# Shaping a minibinder against a bacterial HPt domain

Target, a bacterial HPt domain-containing protein: MTTPIPVVIDQDLEDIVPGYLENRQKDIKDLNKALEEGDFQTASVLGHRMKGSGAGYGFDEITEIGKTIELAAKASDSSAIAEGVSRLVDYLERVEISYE

Starting minibinder, 93 residues: PNEEILEKLYSLVDRSMERLAELIEALEEEEEEEGPDHPGPGKEARIEILENPYYIVVDVLENVEDSDDAQFRRDLYNLKNQIRMRIDAIKRQ

Predicted complex (target, then binder):
């Protein structure tokens, strides 16, 4: 059984959070494709975008995952990118959002 | 709905601009103590403050690129570019 990760988000952002999270699911697919193709440049771009956006919503963990993926991509470290993707998959499965 | 989303994005940008102004004041106080030719270690922090709303707007734009609401897409694109211009200005310092 997985333990929920509670995240409290500004209710002003409620209308855009579902789309934001949907794009992170797309990022998982794009990152896995980048890993298969050895496309570290795409992985770096995707990591940077996650790092740039996560904390603005209140998803501090997404910012940290993005930072990790970006650094791993710049080092051409596909194993570290894959670990970052696993963290993202796990986080998105466990996050439980409430709005205040 | 599209107007509400845009209003919330403008509010997010306004809050980021307030945080940026606060950071600039703090950095100016540090430079006064250390001297006017001190290189700006806060450059990355200032860029980071603006990259937050920037990439949120980019995300929303991607979600609505097929929307029939052309004015909404145009407003989002203009907002994205306004933030980009500010980020680029900081990078040139």
């Amino acid at each position: 059984m997985t333990t929920p990760i509670p995240v409290v988000i500004d209710q002003d952002l409620e209308d855009i959070v579902p789309g934001y999270l949907e794009n992170r699911q797309k990022d998982i697919k794009d990152l896995n494709k980048a890993l298969e193709e050895g496309d570290f440049q795409t992985a770096s771009v995707l990591g940077h975008r996650m790092k740039g956006s996560g904390a603005g919503y209140g998803f501090d963990e997404i910012t940290e995952i993005g930072k990790t993926i970006e650094l791993a991509a710049k080092a051409s470290d596909s194993s570290a990118i894959a670990e970052g993707v696993s963290r993202l998959v796990d986080y998105l499965e466990r996050v439980e959002i409430s709005y205040e | 709905p599209n107007e509400e989303i845009l209003e919330k994005l403008y509010s997010l940008v306004d809050r980021s601009m307030e945080r940026l102004a606060e950071l600039i004041e703090a950095l100016e106080e540090e430079e006064e103590e250390e001297g006017p030719d001190h290189p700006g270690p806060g450059k990355e922090a200032r860029i980071e403050i603006l990259e937050n709303p920037y990439y949120i707007v980019v995300d929303v734009l991607e979600n609505v690129e097929d929307s029939d609401d052309a004015q909404f897409r145009r407003d989002l694109y203009n907002l994205k570019n306004q933030i980009r211009m500010r980020i680029d200005a900081i990078k040139r310092q």

The site is largely helical. One side presents target Asp10, Asp12, Asp15 and Ile16; nearby lie Gly19, Asn23, Arg24 and the stretch from His48 to Tyr57, where glycines leave the backbone exposed. The binder meets this surface with helices 1 and 2.

Every structure and binding effect here is a model's prediction, presumably reasonable but never measured. Each design mutates the template, meaning the best binder so far, and is compared with it.

## Design 1: Asn52Gln and Glu62Gly

In helix 2, binder Asn52 hydrogen-bonds to the backbone of target Gly52, and binder Glu62 forms a salt bridge with target Arg49. With both mutations in place, predicted binding is about the same, so the template stays.

Gln52 lies against target Ala55 and Gly56 and makes a backbone-to-backbone bond with Gly52. The salt bridge disappears, as does binder Asn63's bond to target Gly19. Either these are dispensable or the new packing compensates.

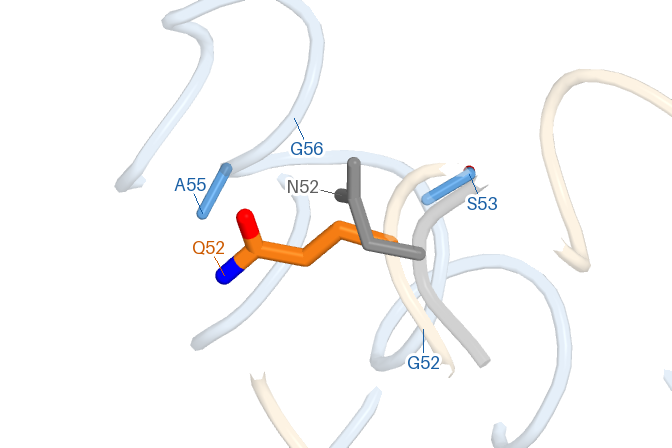
Asn52Gln beside target Gly52, Ala55 and Gly56, with the old side chain gray, the new one orange and target residues blue. Each close-up shows one of several predicted models, with close polar atoms joined by dashes; the text follows the consensus of the predictions, so the two can differ.

## Design 2: Glu51Arg and Asp59Asn

Binder Glu51 hydrogen-bonds to target His48. Binder Asp59, also in helix 2, contacts target Asn23 and forms salt bridges with Arg24 and Arg49. With these mutations, the binder may well bind far less avidly.

The model cannot place it reliably. Removing negative charge and adding positive charge near target arginines is a plausible cause, though the two mutations cannot be separated.

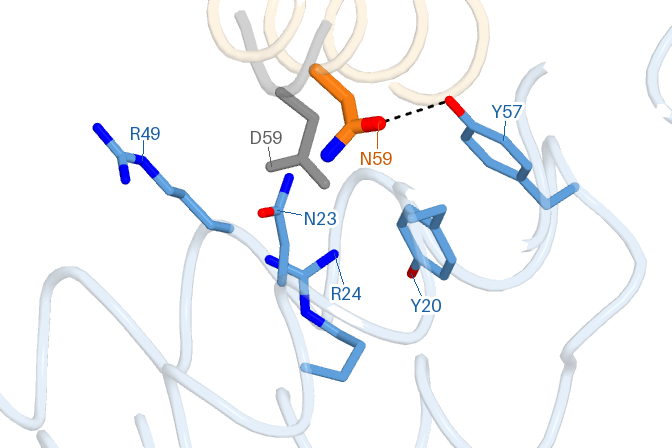
Asp59Asn among target Asn23, Arg24 and Arg49.

## Design 3: Asn63Gln

Binder Asn63 hydrogen-bonds to target Asn23 and the backbone of Gly19. Lengthening it to glutamine leaves predicted binding flat, and the template is unchanged.

Gln63 loses those bonds but rests against target Gly19, suggesting that packing can substitute for them.

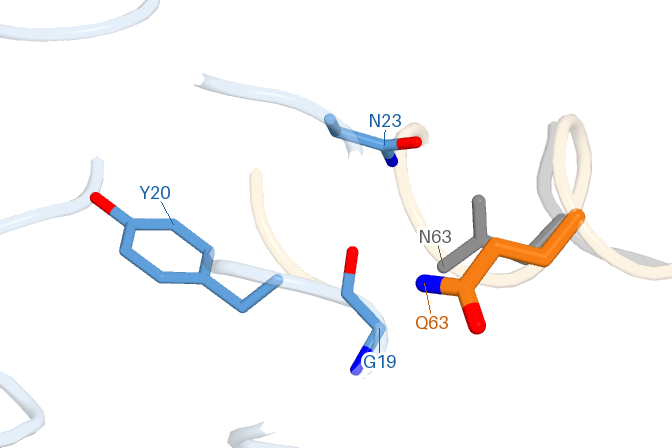
Asn63Gln near target Gly19 and Asn23.

## Design 4: Arg15Asn

Binder Arg15, in helix 1, forms a salt bridge with target Asp10. Introduce Asn15 and the model gives essentially no shift in binding, so we keep the template.

The shorter, neutral residue makes no lasting contact. The bridge probably contributes little, as is common when water competes for both charges.

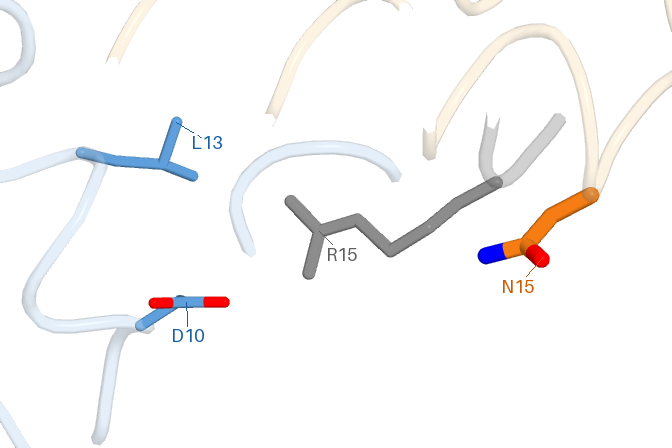
Arg15Asn near target Asp10 and Leu13.

## Design 5: Glu51Tyr and Asp59Phe

Aromatic rings replace the binder acids that face target His48 and the Asn23, Arg24 and Arg49 cluster. Once they are in, the binder is expected to bind much more loosely.

No dependable complex emerges. Bulky, uncharged rings cannot form salt bridges and may crowd this polar patch.

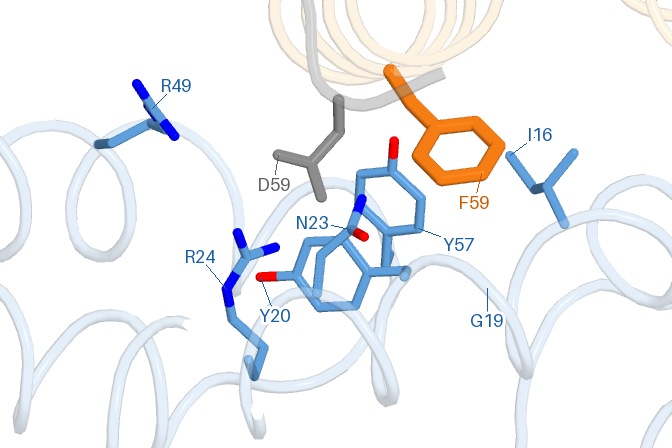
Asp59Phe with target Tyr20, Asn23, Arg24 and Arg49.

## Design 6: Arg15Gln and Glu51Leu

Binder Arg15 pairs with target Asp10, and binder Glu51 with target His48. In silico, this variant's affinity declines relative to the template.

Its position on the target is uncertain. Since design 4 tolerates losing Arg15, suspicion falls on Leu51, whose side chain cannot hydrogen-bond to histidine.

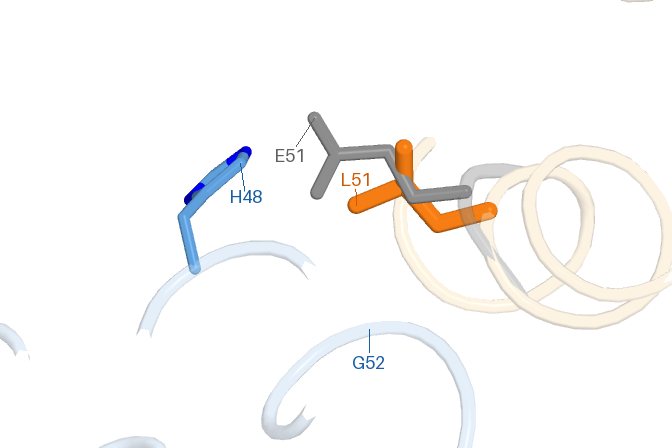
Glu51Leu beside target His48 and Gly52.

## Design 7: Tyr55Phe and Val58Glu

In helix 2, binder Tyr55 lies against target His48, Arg49 and Gly52, while binder Val58 only grazes Arg49. With both mutations, predicted binding matches the template's, and neither is kept.

Phe55 retains the ring's contacts and adds target Ser53, so the hydroxyl looks optional. Glu58 forms no salt bridge with Arg49, although binder Arg15 gains one with target Asp12.

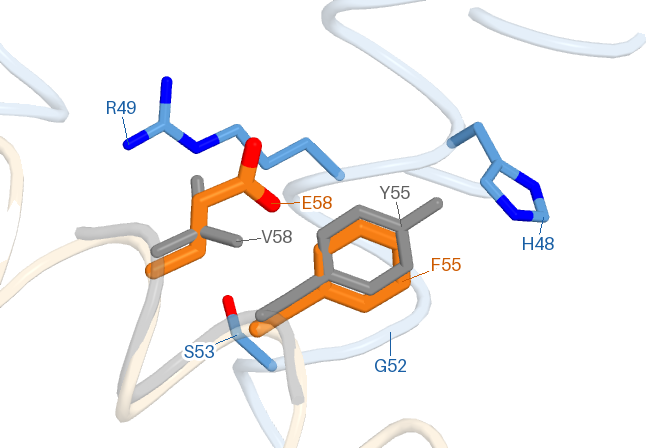
Tyr55Phe and Val58Glu near target His48, Arg49, Gly52 and Ser53.

## Design 8: Glu4His and Asp59Leu

Binder Glu4, in helix 1, sits near the like charge of target Asp15; binder Asp59 pairs with the target arginines. With these replacements, the binder may well bind far less avidly.

The model finds no trustworthy arrangement. Histidine should ease the repulsion, so the likelier problem is a hydrophobic leucine facing Arg24 and Arg49.

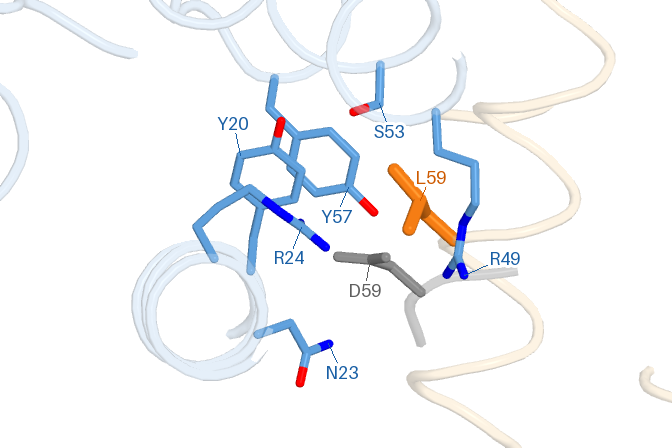
Asp59Leu among target Asn23, Arg24, Arg49 and Tyr57.

## Design 9: Tyr55Gln and Asp59Gln

Glutamines replace the binder's ring against target His48, Arg49 and Gly52 and its acid beside Arg24 and Arg49. Predicted binding is sharply down.

The docking is again unresolved. Losing a broad packing surface, a negative charge or both could account for the drop.

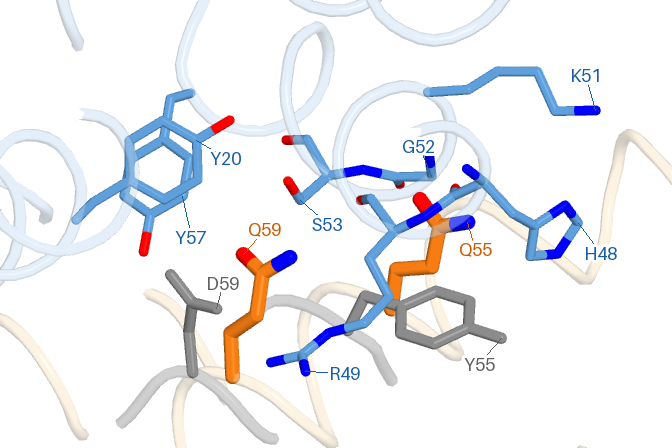
Asp59Gln and Tyr55Gln, laid onto the earlier design's pose, near target His48, Arg49 and Gly52.

## Design 10: Asn52Asp and Ile56Leu

Binder Asn52 bonds to the backbone of target Gly52, and binder Ile56 sits against target Gly56 and Tyr57. Introduce this pair and the model gives a decline in binding.

No reliable contacts can be read. Aspartate may be uncomfortable beside backbone carbonyls, or leucine's different branching may fit poorly.

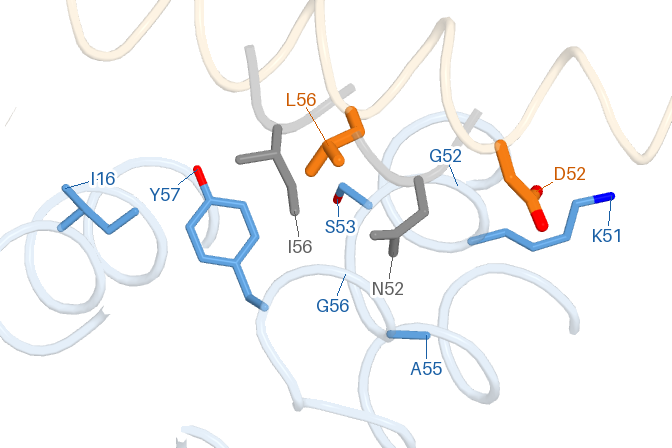
Ile56Leu and Asn52Asp near target Gly52, Gly56 and Tyr57.

## Design 11: Tyr55Phe and Asp59Glu

Binder Tyr55 covers target His48, Arg49 and Gly52, next to Asp59 and its arginine partners. Once these conservative mutations are made, the binder is expected to bind more loosely.

The model is unsure where it sits. Phe55 is tolerated in design 7, which points toward Glu59: the charge is preserved, but the longer side chain may misplace it.

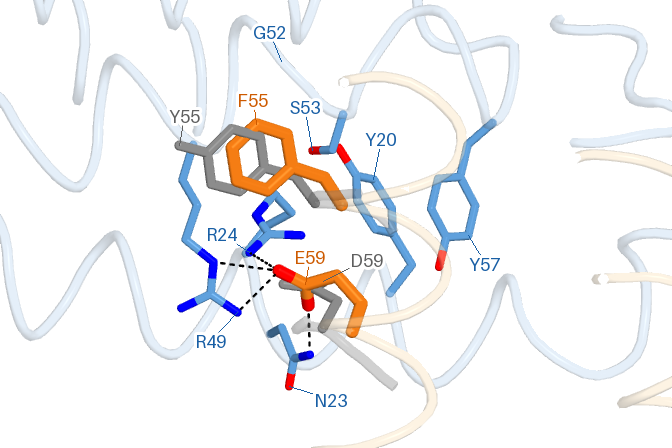
Asp59Glu and Tyr55Phe near target Asn23, Arg24, Arg49 and Gly52.

## Design 12: Lys8Asn and Ser16Phe

In helix 1, binder Lys8 touches target Asp12 and forms a salt bridge with Asp15; binder Ser16 has no stable partner. In silico, affinity improves, and this design becomes the template.

Asn8 gives up the bridge but still touches target Asp12 and now bonds to its backbone. Phe16 reaches target Gly56, where the absence of a side chain lets a ring approach closely. Either contact, or both, could explain the gain.

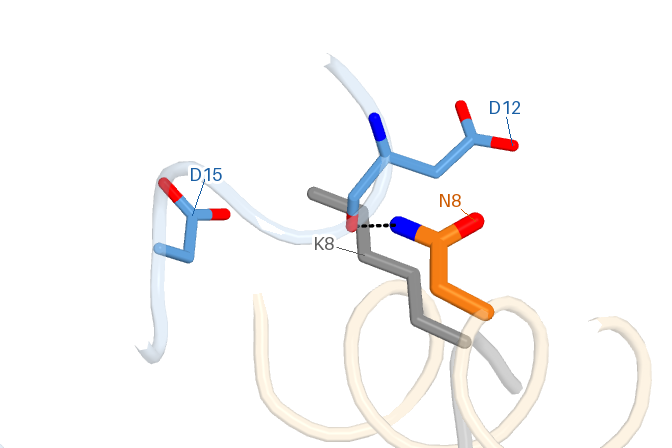
Lys8Asn beside target Asp12 and Asp15.

## Design 13: Asn52Ala

In the new template, binder Asn52 hydrogen-bonds to the backbones of target Gly52 and Gly56. With alanine in its place, predicted binding is stronger, and the mutation is carried forward.

Ala52 nestles against target Ala55. The hydrogen bonds go, along with packing of binder Tyr55 on target Gly52 and binder Asn63 on target Gly19. A methyl group may suit this shallow surface, since it sheds water cheaply, and alanine also favors helices.

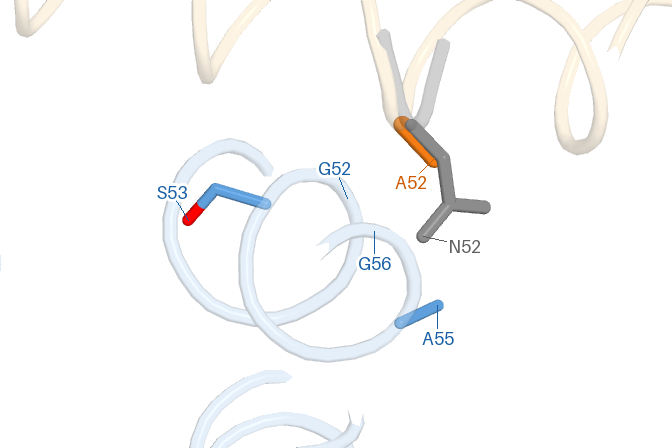
Asn52Ala beside target Gly52, Ala55 and Gly56.

## Design 14: Leu12His and Asn63Ser

Binder Leu12, in helix 1, just brushes target Gly56, while binder Asn63 bonds to target Gly19 and Asn23. With these mutations, the binder may well bind far less avidly.

No convincing complex forms in the model. Serine may be too short to bond or pack as asparagine and glutamine do, or histidine may disturb hydrophobic packing around position 12.

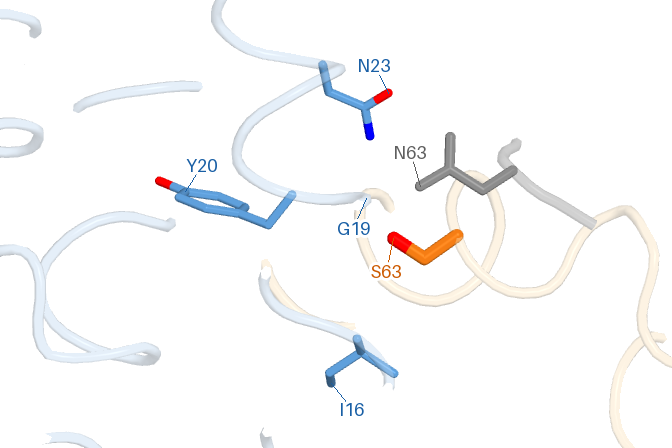
Asn63Ser near target Gly19, Tyr20 and Asn23.

## Design 15: Leu12Gln and Glu51Arg

Binder Leu12 lightly contacts target Gly56, and binder Glu51 both touches and hydrogen-bonds to target His48. Predicted binding is far down against the template.

The placement is unreliable. Arg51 also appears in design 2, and a polar residue 12 in design 14, so both remain suspects.

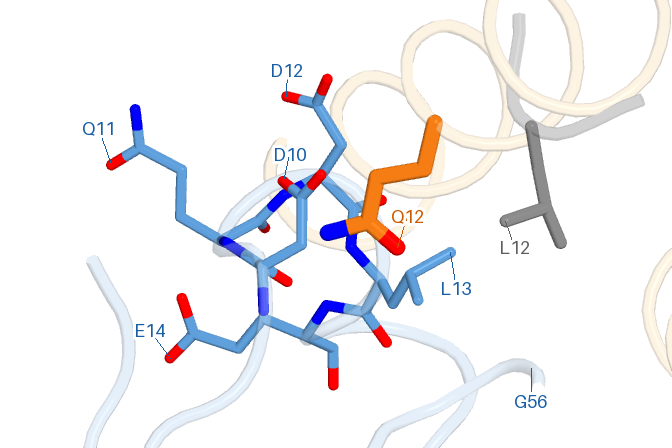
Leu12Gln, laid onto the earlier design's pose, near target Asp12, Leu13 and Gly56.

## Design 16: Gly42Leu and Ile56Val

Binder Gly42 lies in a loop without steady target contact; binder Ile56 touches target Ser53, Gly56 and Tyr57. Introduce both mutations and the model gives an improvement in binding. This is the new template.

Val56 keeps target Gly56 and Tyr57 but leaves Ser53. Binder Tyr55 regains target Gly52, and binder Asp59 gains packing with target Tyr20 and a bond to Asn23 while losing its Arg49 bridge. The smaller valine may let helix 2 settle better. Leu42 stays clear of the target, but could contribute indirectly.

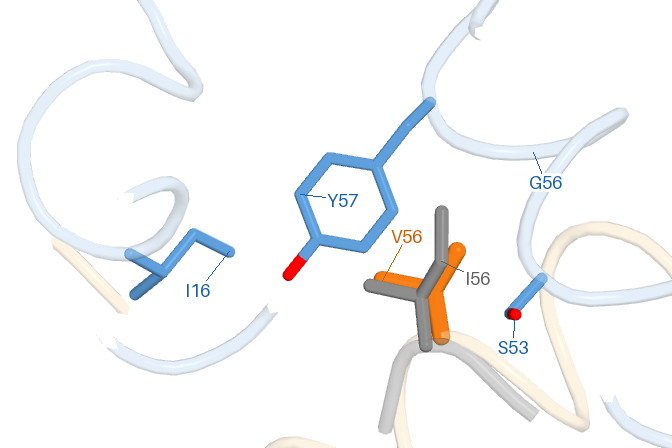
Ile56Val beside target Ser53, Gly56 and Tyr57.

## Design 17: Phe16Trp and Ala52Lys

Binder Phe16 rests on target Gly56, and binder Ala52 on target Ala55. Once both are enlarged, the binder is expected to bind much more loosely.

Trp16 loses its contact. Lys52 touches target Ala55 and Gly56, and binder Arg15 gains a bridge to target Asp12, yet these do not compensate. The larger ring may not fit, or lysine's charge may be costly against this uncharged patch.

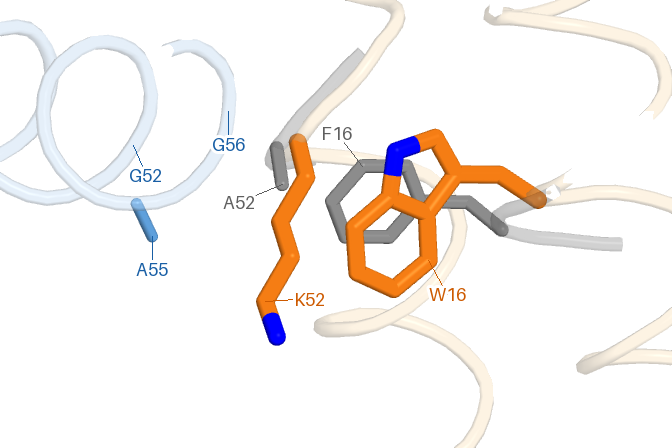
Ala52Lys and Phe16Trp near target Gly52, Ala55 and Gly56.

## Design 18: Ala52Tyr and Asn63His

Binder Ala52 touches target Ala55; binder Asn63 bonds to target Gly19 and Asn23. In silico, affinity falls steeply.

Tyr52 covers target Gly52 and Ala55, while His63 only leans on Gly19. Binder Asp59 gains a bond to target Tyr57, but binder Glu51 loses target His48 altogether. Since design 3 tolerates losing Asn63's bonds, the likelier cause is ring bulk shifting helix 2.

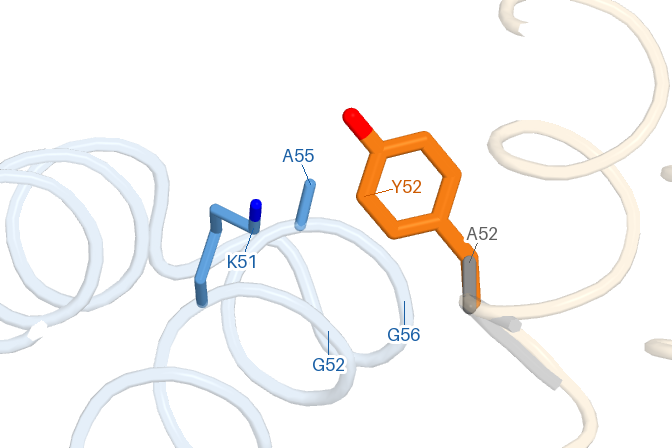
Ala52Tyr near target Lys51, Gly52, Ala55 and Gly56.

## Design 19: Tyr55Phe

Binder Tyr55 now lies against target His48, Arg49, Gly52 and Ser53. With phenylalanine in place, predicted binding is about the same, and the template stays.

All those contacts persist, supporting the inference that the ring does the work.

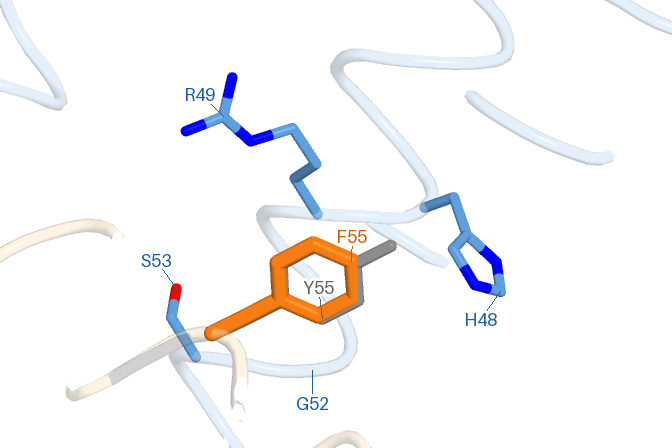
Tyr55Phe against target His48, Arg49, Gly52 and Ser53.

## The resulting binder

Design 16 is the best overall, carrying Lys8Asn, Ser16Phe, Gly42Leu, Asn52Ala and Ile56Val. Its modelled interface is confident, and its predicted binding is far better than the starting binder's.

Final sequence: PNEEILENLYSLVDRFMERLAELIEALEEEEEEEGPDHPGPLKEARIEILEAPYYVVVDVLENVEDSDDAQFRRDLYNLKNQIRMRIDAIKRQ

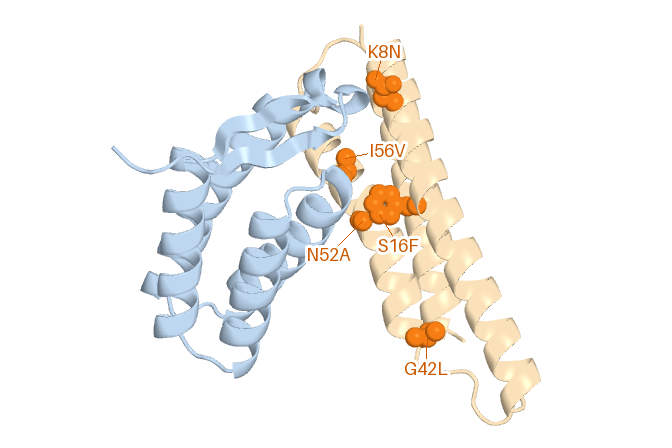
The final complex, with the target pale blue, the binder pale orange and side chains that differ from the start as orange spheres.

## What this target wants

The predictions favor a helix 2 that combines acidic anchors with close packing. Binder Asp59 faces target Asn23 and Arg24, and binder Glu51 engages target His48. Every design replacing either fares worse, even with Glu59, although each also carries another mutation.

Against the target's glycine-rich stretch, the favored binder residues are alanine at 52, an aromatic ring at 55 and a compact hydrophobe such as valine at 56. Asparagine or glutamine suits binder position 63. On helix 1, Asn8 and Phe16 are favored as a pair. Binder Ile5 and Val60 cover target Ile16, though neither is varied. The salt bridges from binder positions 8, 15 and 62 appear negotiable.

With the caution that paired mutations share blame, the predictions argue against replacing the anchoring acids, putting charge or a ring at binder position 52, making position 12 polar, enlarging Phe16, or using serine or histidine at 63.